The target is a lipocalin-like domain-containing protein from Prevotellaceae. The site is a mostly beta-strand surface, flanked by loops and a stretch near the C-terminus.

Target sequence: MNKQQYKKYKIMKRMYKLLPMAIMVGLLATFTSCDSDPWYGDYDYYDYYGSWYDSYDWYNRPFNYGTDALNEEAQMLRGIWGGTLVAQYTENGQRVTQNLDVEFIFDQYNSKSLNGRGREYDYYSEGTDVLSFSWYIDPRTGDIYLEYDPNQYGKKRVMRLDAHSVSNGFYLDSSKFNGVMIGQNTDEVDEFNLERKTLAKAMTRGTKINSVPINSHAK

The starting design is a 94-residue helical minibinder: NLKRVIDVDAEVIHGVFMAGEYAKYKHPGLSHEEVVQYEQNFLGYLVENAGEFYLDLVASVDNLTDEQFQERLKALRKEIEKNFEEFKKKFVNQ

Backbone model:
Amino acid sequence: MNKQQYKKYKIMKRMYKLLPMAIMVGLLATFTSCDSDPWYGDYDYYDYYGSWYDSYDWYNRPFNYGTDALNEEAQMLRGIWGGTLVAQYTENGQRVTQNLDVEFIFDQYNSKSLNGRGREYDYYSEGTDVLSFSWYIDPRTGDIYLEYDPNQYGKKRVMRLDAHSVSNGFYLDSSKFNGVMIGQNTDEVDEFNLERKTLAKAMTRGTKINSVPINSHAK
Amino acid sequence: NLKRVIDVDAEVIHGVFMAGEYAKYKHPGLSHEEVVQYEQNFLGYLVENAGEFYLDLVASVDNLTDEQFQERLKALRKEIEKNFEEFKKKFVNQ
């Protein structure tokens, strides 16, 4: 290891220890092949002196400074998941249970991001609701947050997957994604049981997307 | 070699999300379902024009060295980018 490499190594170790105050820099990955629109490049960068960890824009701003374990988790989360979701929430003073046939899609902002965008497909006999969301893995706790785009009432529903709960946590490996999501600004609790799908097998259902959502989630 | 298949699928999925973002950029008044329809249309375009390339790579994941796999993955990305440029011209920029 030469002096230049050793200095870079020491700087990287210090950045990991300063994670709550980390400078966000989306890596402009090797973009010789991604020219006209942002594919894996030109992400916002973080002003180190102007931001705290809790003020970071986790839903819209790539965060590329996770531990190796969290980076592996983010890469494992990406892709397509299909199965069941049981949503429980209060509507008109009564607790409602909705059993949904769903697919989830997770995309990273870039190959090193702990965050990105996603879609939830809720399948009904009369059509499909497509719910868009932003997600991130909280590097302090390992919890996963989903913030859904505003529903027809303007509500951005936020769901949390607890990385440490024995009874209300989640399990994720390369083929299974099962657990509970708990509403942070609603009383919704979702129990999901998902399997990884290949792209060729996913989304083979009809493409009729509801323009007026059925919406089997908290309002 | 499920990890390699996940990586292959991730390239396609990212391209599909970028098509939706480009549609929003080009047509700021699109509804949510219209954006998703552009995404679905681009996925369909990729099936028609790069589907064999994708399937050949997926079928080969167990038989490639790490270097060969990364080369094939980069080639897939370039194929997706080429099709994305064509899709923009034919279906989005109108």

Nothing here has been tested at the bench, so structures and binding outcomes alike are computed. The binder's first helix lies across target R78, I105, D107 and L199, while its second reaches toward target V130 and I209. Substitutions are always in the binder, and the residues they contact belong to the target.

## Design 1

The binder bearing Q40->R and E52->D is predicted to engage the target more tightly than the starting design. On helix 2, Q40 only grazes target Y121, whereas the longer arginine hydrogen-bonds to the T207 backbone and rests against I209. Position 52 makes no lasting contact either way, so R40 is the likelier contributor, though it isn't tested alone. Both substitutions carry forward as the current lead.

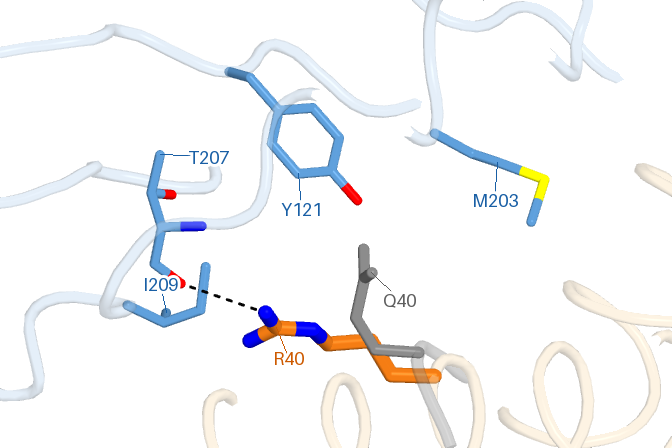
Q40->R near target Y121, M203, T207 and I209, with the old side chain gray, the new one orange and target residues blue. Dashes in these pictures mark polar contacts in a single prediction; only those that persist from model to model count as bonds in the text.

## Design 2

After K88->A and K90->E, predicted affinity stays about level with the current lead, which is kept. Both positions are on helix 3 and have no stable target contact before or after. Binder H32 stops packing against target V130, at no evident cost.

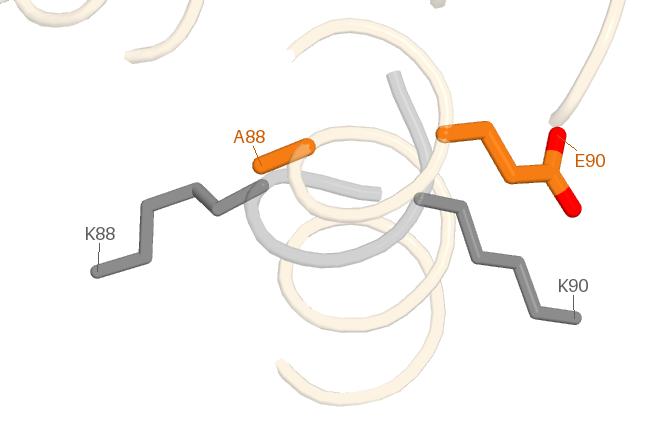
K88->A and K90->E, with no target residue near enough to draw.

## Design 3

Here's the deal with I6->L plus L43->F: the model says it binds worse. Leucine at 6 on helix 1 still leans on target R196, and F43 on helix 2 adds L199 to the leucine's M203 contact. The binder shifts, perhaps to accommodate the ring, but the contacts don't show which substitution is responsible.

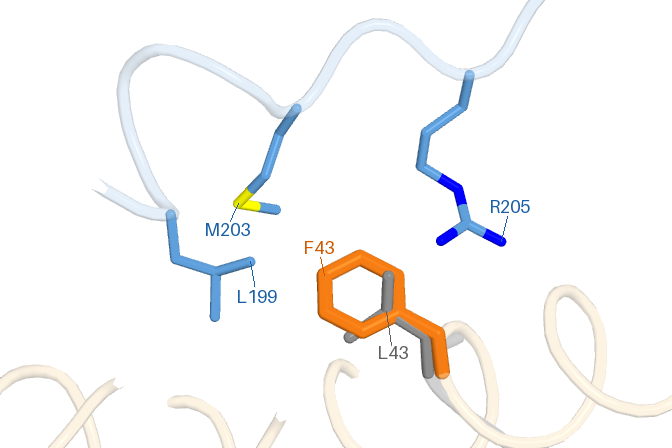
L43->F beside target L199, M203 and R205.

## Design 4

The computed effect of H14->N with V47->M is detrimental. On helix 1, asparagine keeps the hydrogen bond to target D107 but loses histidine's packing there and its bond to the Q108 backbone. On helix 2, V47's contact with M203 gives way to a light brush with L199. The binder moves, and a new bond from its Y54 to the target A200 backbone apparently doesn't compensate.

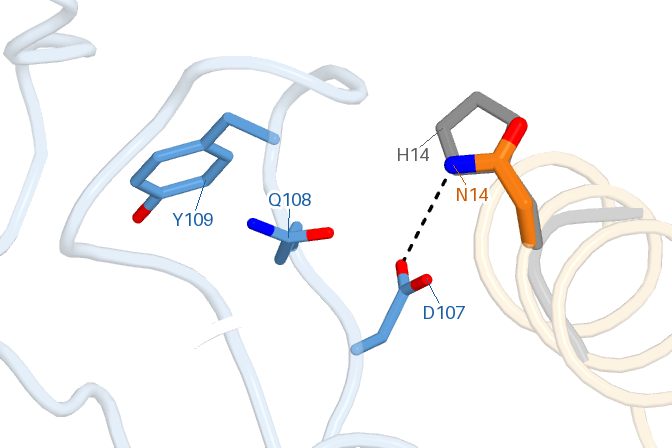
H14->N near target D107, Q108 and Y109, with the old binder overlaid on the new pose.

## Design 5

Swapped into the current lead, H32->Q and R40->K are expected to impair binding. Q32 on helix 2 hydrogen-bonds to target S132, giving up histidine's backbone bond and packing at V130. K40 still bonds to the T207 backbone but no longer rests on I209. Both replace a flat group with a more flexible end, which may fit this surface less snugly.

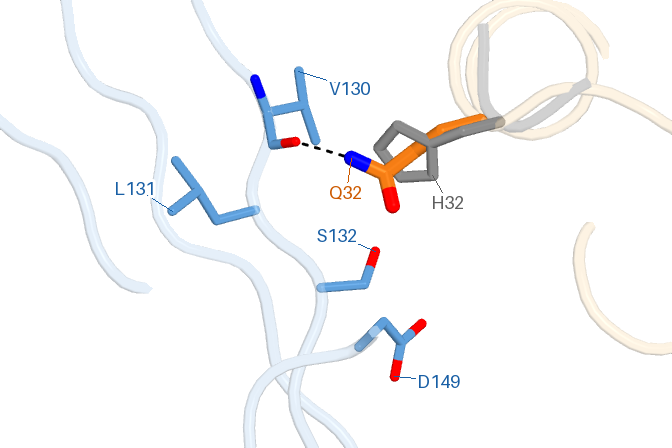
H32->Q among target V130, L131, S132 and D149.

## Design 6

The I6->E, V12->Y variant engages the target less strongly than the current lead in the model. E6 keeps its packing on target R196 and adds a salt bridge, while Y12, also on helix 1, contacts L199 as valine does. The contacts don't explain the loss, though desolvating a carboxylate or fitting a large ring could be costly.

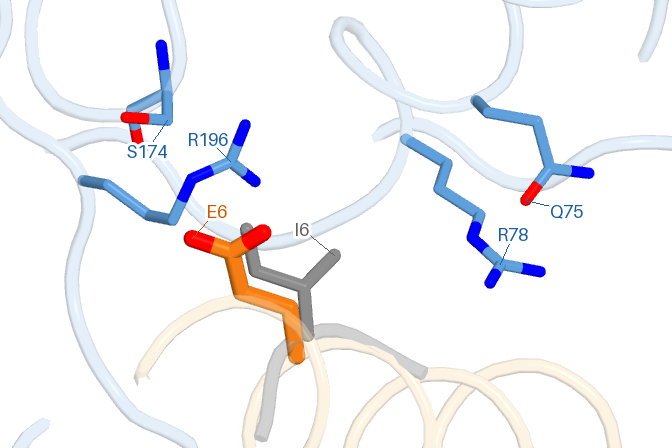
I6->E near target Q75, R78, S174 and R196.

## Design 7

With D9->E and L43->I, the binder is predicted to hold the target far less tightly. E9 on helix 1 retains the backbone hydrogen bond and packing at target L199, while position 43 trades M203 for L19. The binder shifts: its E21 gains a salt bridge to R117, but its L2 leaves S174 and its I13 leaves G79 and I105. Keeping the L199 bond with a longer side chain may push helix 1 out of place.

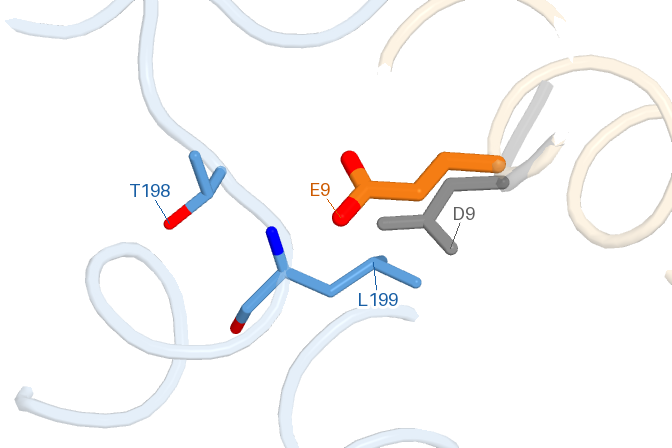
D9->E by target T198 and L199, with the old binder overlaid on the new pose.

## Design 8

D7->H and F17->S bring a large predicted loss in affinity. The model can't place this binder reliably, so its contacts are unknown. In the current lead, D7 forms a salt bridge with target R78, and F17, further along helix 1, covers I105, D107, R117, G118 and R119. Histidine lacks the negative charge, and serine is too small to replace the ring.

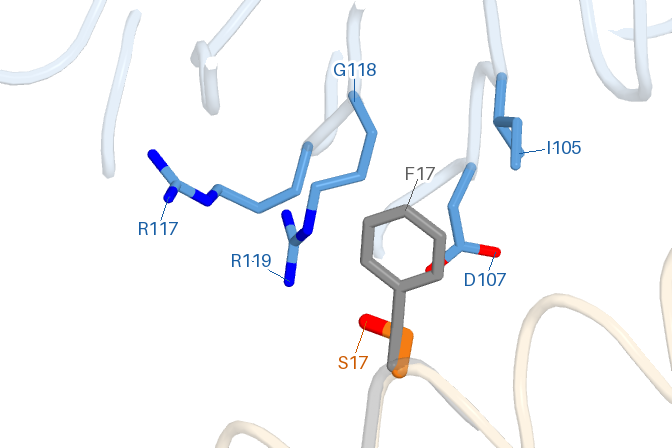
F17->S near target I105, D107 and R117 to R119, with the variant overlaid on the earlier pose.

## Design 9

As for D9->A with V12->A, it is expected to bind far worse. No trustworthy binding arrangement emerges. Both original side chains hold target L199, and alanines can supply neither the aspartate's hydrogen bond nor the valine's bulk, so this probably removes an anchor.

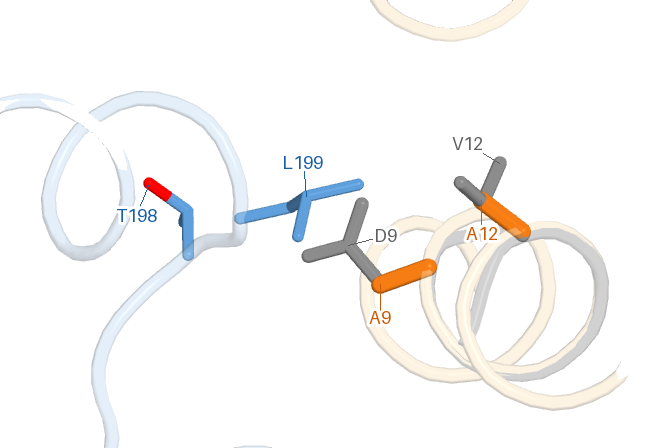
D9->A and V12->A by target T198 and L199, with the variant overlaid on the earlier pose.

## Design 10

The modelled effect of L2->Y and F17->L is strongly detrimental. At the start of helix 1, tyrosine adds target S175 to the S174 contact. L17, however, reaches only D107 and R117, and binder I13 also loses I105. The binder E21 salt bridge to R117 appears again. As in design 8, losing the broad aromatic face is a plausible cause, though it isn't isolated.

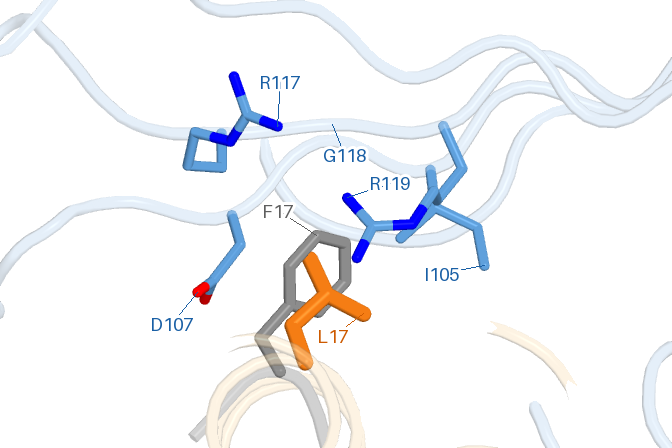
F17->L against target I105, D107 and R117 to R119.

## Design 11

Introducing I6->Q and E33->N weakens predicted binding. Q6 stays on target R196 and adds hydrogen bonds to the Q75 and R78 backbones. On helix 2, N33 exchanges glutamate's packing on S211 for a bond to the N210 backbone. New hydrogen bonds needn't pay off, since these groups also bond well to water.

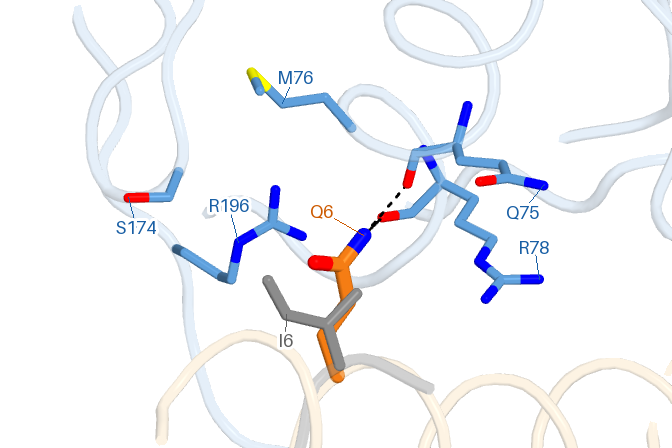
I6->Q near target Q75, R78, S174 and R196.

## Design 12

The L2->V, D9->L variant is computed to engage the target much more weakly. Its placement is too uncertain to read contacts from. Valine has less reach than the leucine touching target S174, and although L9 is close to aspartate in size, it can't hydrogen-bond to the L199 backbone.

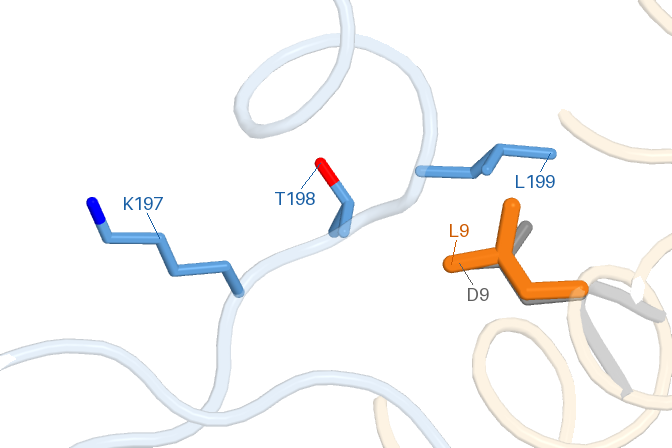
D9->L near target K197, T198 and L199, with the variant overlaid on the earlier pose.

## Design 13

The binder carrying A10->R and E33->K is expected to grip the target far less tightly. A10 on helix 1 nestles against target R78. Arginine keeps that contact and bonds to the Q75 backbone, but brings two positive charges together. K33 packs on I209 and S211 and hydrogen-bonds to the latter. The binder shifts, its H14 losing Q108, its H32 the packing on V130, and its Y54 L199. Repulsion and crowding at R78 are likely factors.

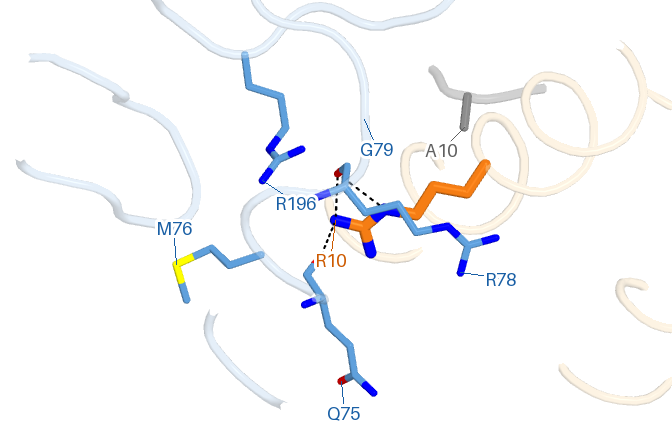
A10->R beside target Q75, R78, G79 and R196.

## Design 14

After V47->K and K88->A, the model shows a gain in affinity over the current lead. Lysine gives up valine's contact with target M203 and finds no regular partner, while position 88 stays off the interface. The pose shifts, and binder H32 loses its packing on V130. The contacts don't explain the gain. K88->A also appears in the neutral design 2, which hints at K47 without proving it. Both substitutions join the current lead.

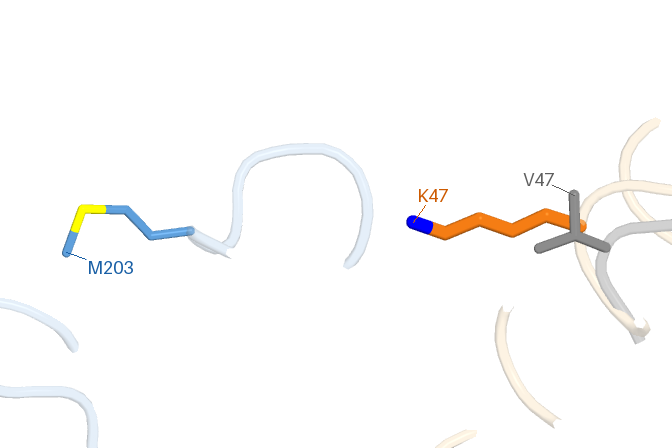
V47->K near target M203.

## Design 15

For V5->I with D7->E, the prediction is roughly unchanged binding, so the current lead stays. With a shift in pose, I5 on helix 1 packs against target T198, which valine hardly reaches, while E7 loses the R78 salt bridge and just brushes that residue. The effects may cancel, or both may be small.

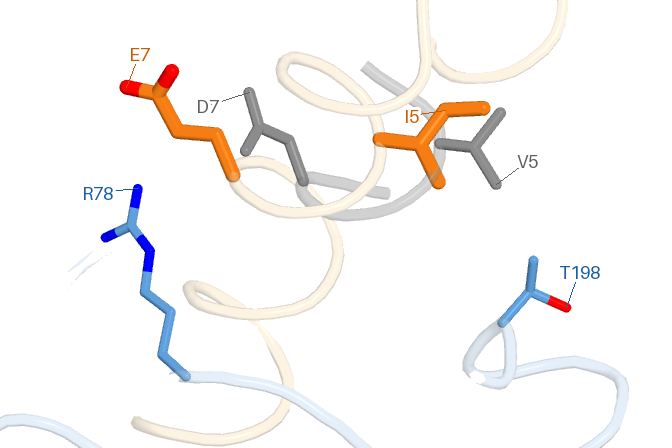
D7->E and V5->I near target R78 and T198.

## Design 16

The predicted effect of L2->M and A10->P is very unfavorable. Methionine scarcely reaches target S174, where leucine packs. Proline still touches R78, but it lacks a backbone NH and probably distorts helix 1. The binder repositions, its I6 picking up S174 and its L43 picking up M203, without rescuing the result.

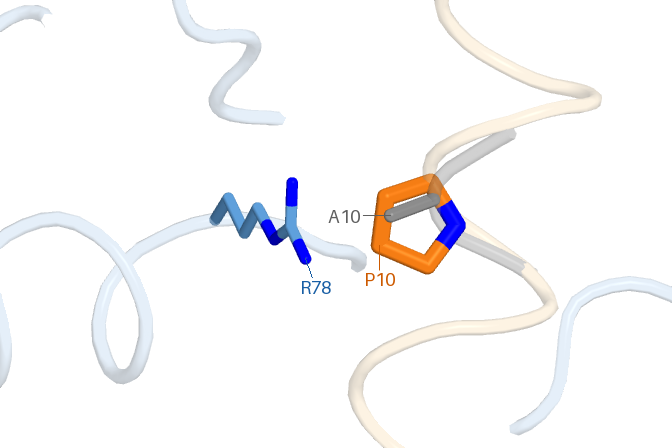
A10->P against target R78, with the old binder overlaid on the new pose.

## Design 17

Placed in the current lead, D7->E and H14->F sharply impair modelled binding. E7 again loses the R78 salt bridge. F14 can't make histidine's hydrogen bonds and only skims target D107, Q108 and Y109. The shifted binder gains packing from its L2 to R196, I6 to R78 and L43 to M203. Since D7->E is tolerated in design 15, H14->F is the stronger suspect.

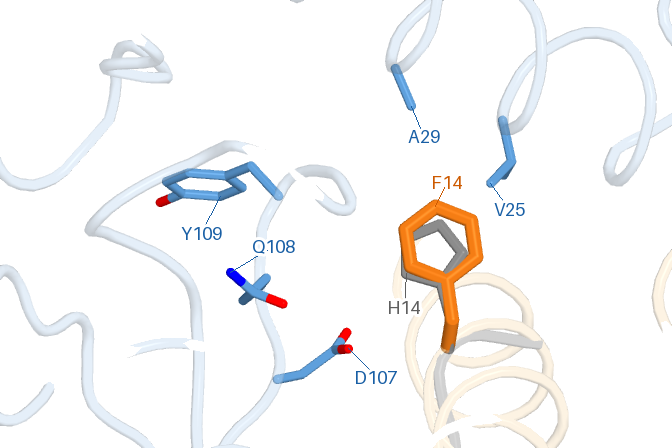
H14->F near target D107, Q108 and Y109, with the old binder overlaid on the new pose.

## Design 18

The V12->I, E33->T variant is predicted to engage the target about as strongly as the current lead, and isn't carried forward. I12 preserves the branched hydrophobic contact with target L199, and T33 keeps I209 while letting go of S211. The pose shifts and binder V5 settles against T198, so the net trade seems small.

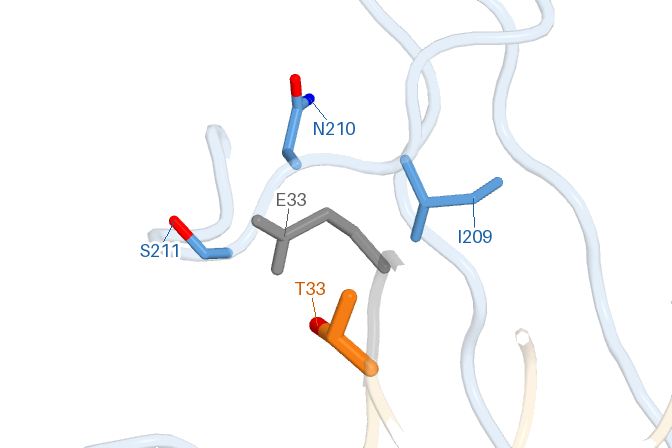
E33->T beside target I209, N210 and S211.

## What this target wants

The best design overall is design 14, carrying Q40->R, V47->K, E52->D and K88->A. Its interface is modelled with confidence, and it is predicted to bind better than the starting design.

Final sequence: NLKRVIDVDAEVIHGVFMAGEYAKYKHPGLSHEEVVQYERNFLGYLKENAGDFYLDLVASVDNLTDEQFQERLKALRKEIEKNFEEFAKKFVNQ

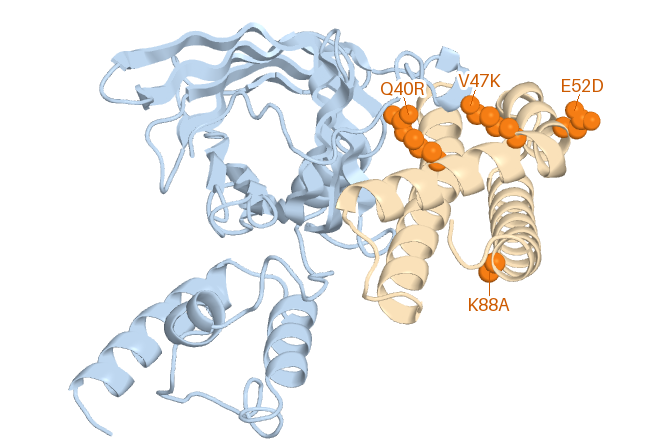
The final complex, with the target pale blue, the binder pale orange and side chains that differ from the start as orange spheres.

Substitutions come in pairs, so preferences at single positions are inferences. The predictions favor a largely intact helix 1: aromatic F17 over target I105 and R117 to R119, hydrophobic I13 alongside, and H14 hydrogen-bonding to D107 and the Q108 backbone. At target L199, they favor the short, hydrogen-bonding D9 with valine or isoleucine at 12. Small A10 suits target R78, as does an acid at 7, although that salt bridge appears dispensable. No variant replacing binder L2 or I6 matches the lead it comes from.

On helix 2, the predictions favor H32 at target V130, leucine at 43, lysine at 47, and arginine at 40, which in the final model packs on T207 and I209 without its earlier hydrogen bond. Position 33 tolerates threonine.

They disfavor shrinking F17, changing D9, removing the hydrogen bonds of H14, and putting positive charge or proline at 10. An added salt bridge or hydrogen bond is no reason to expect improvement if the existing fit suffers.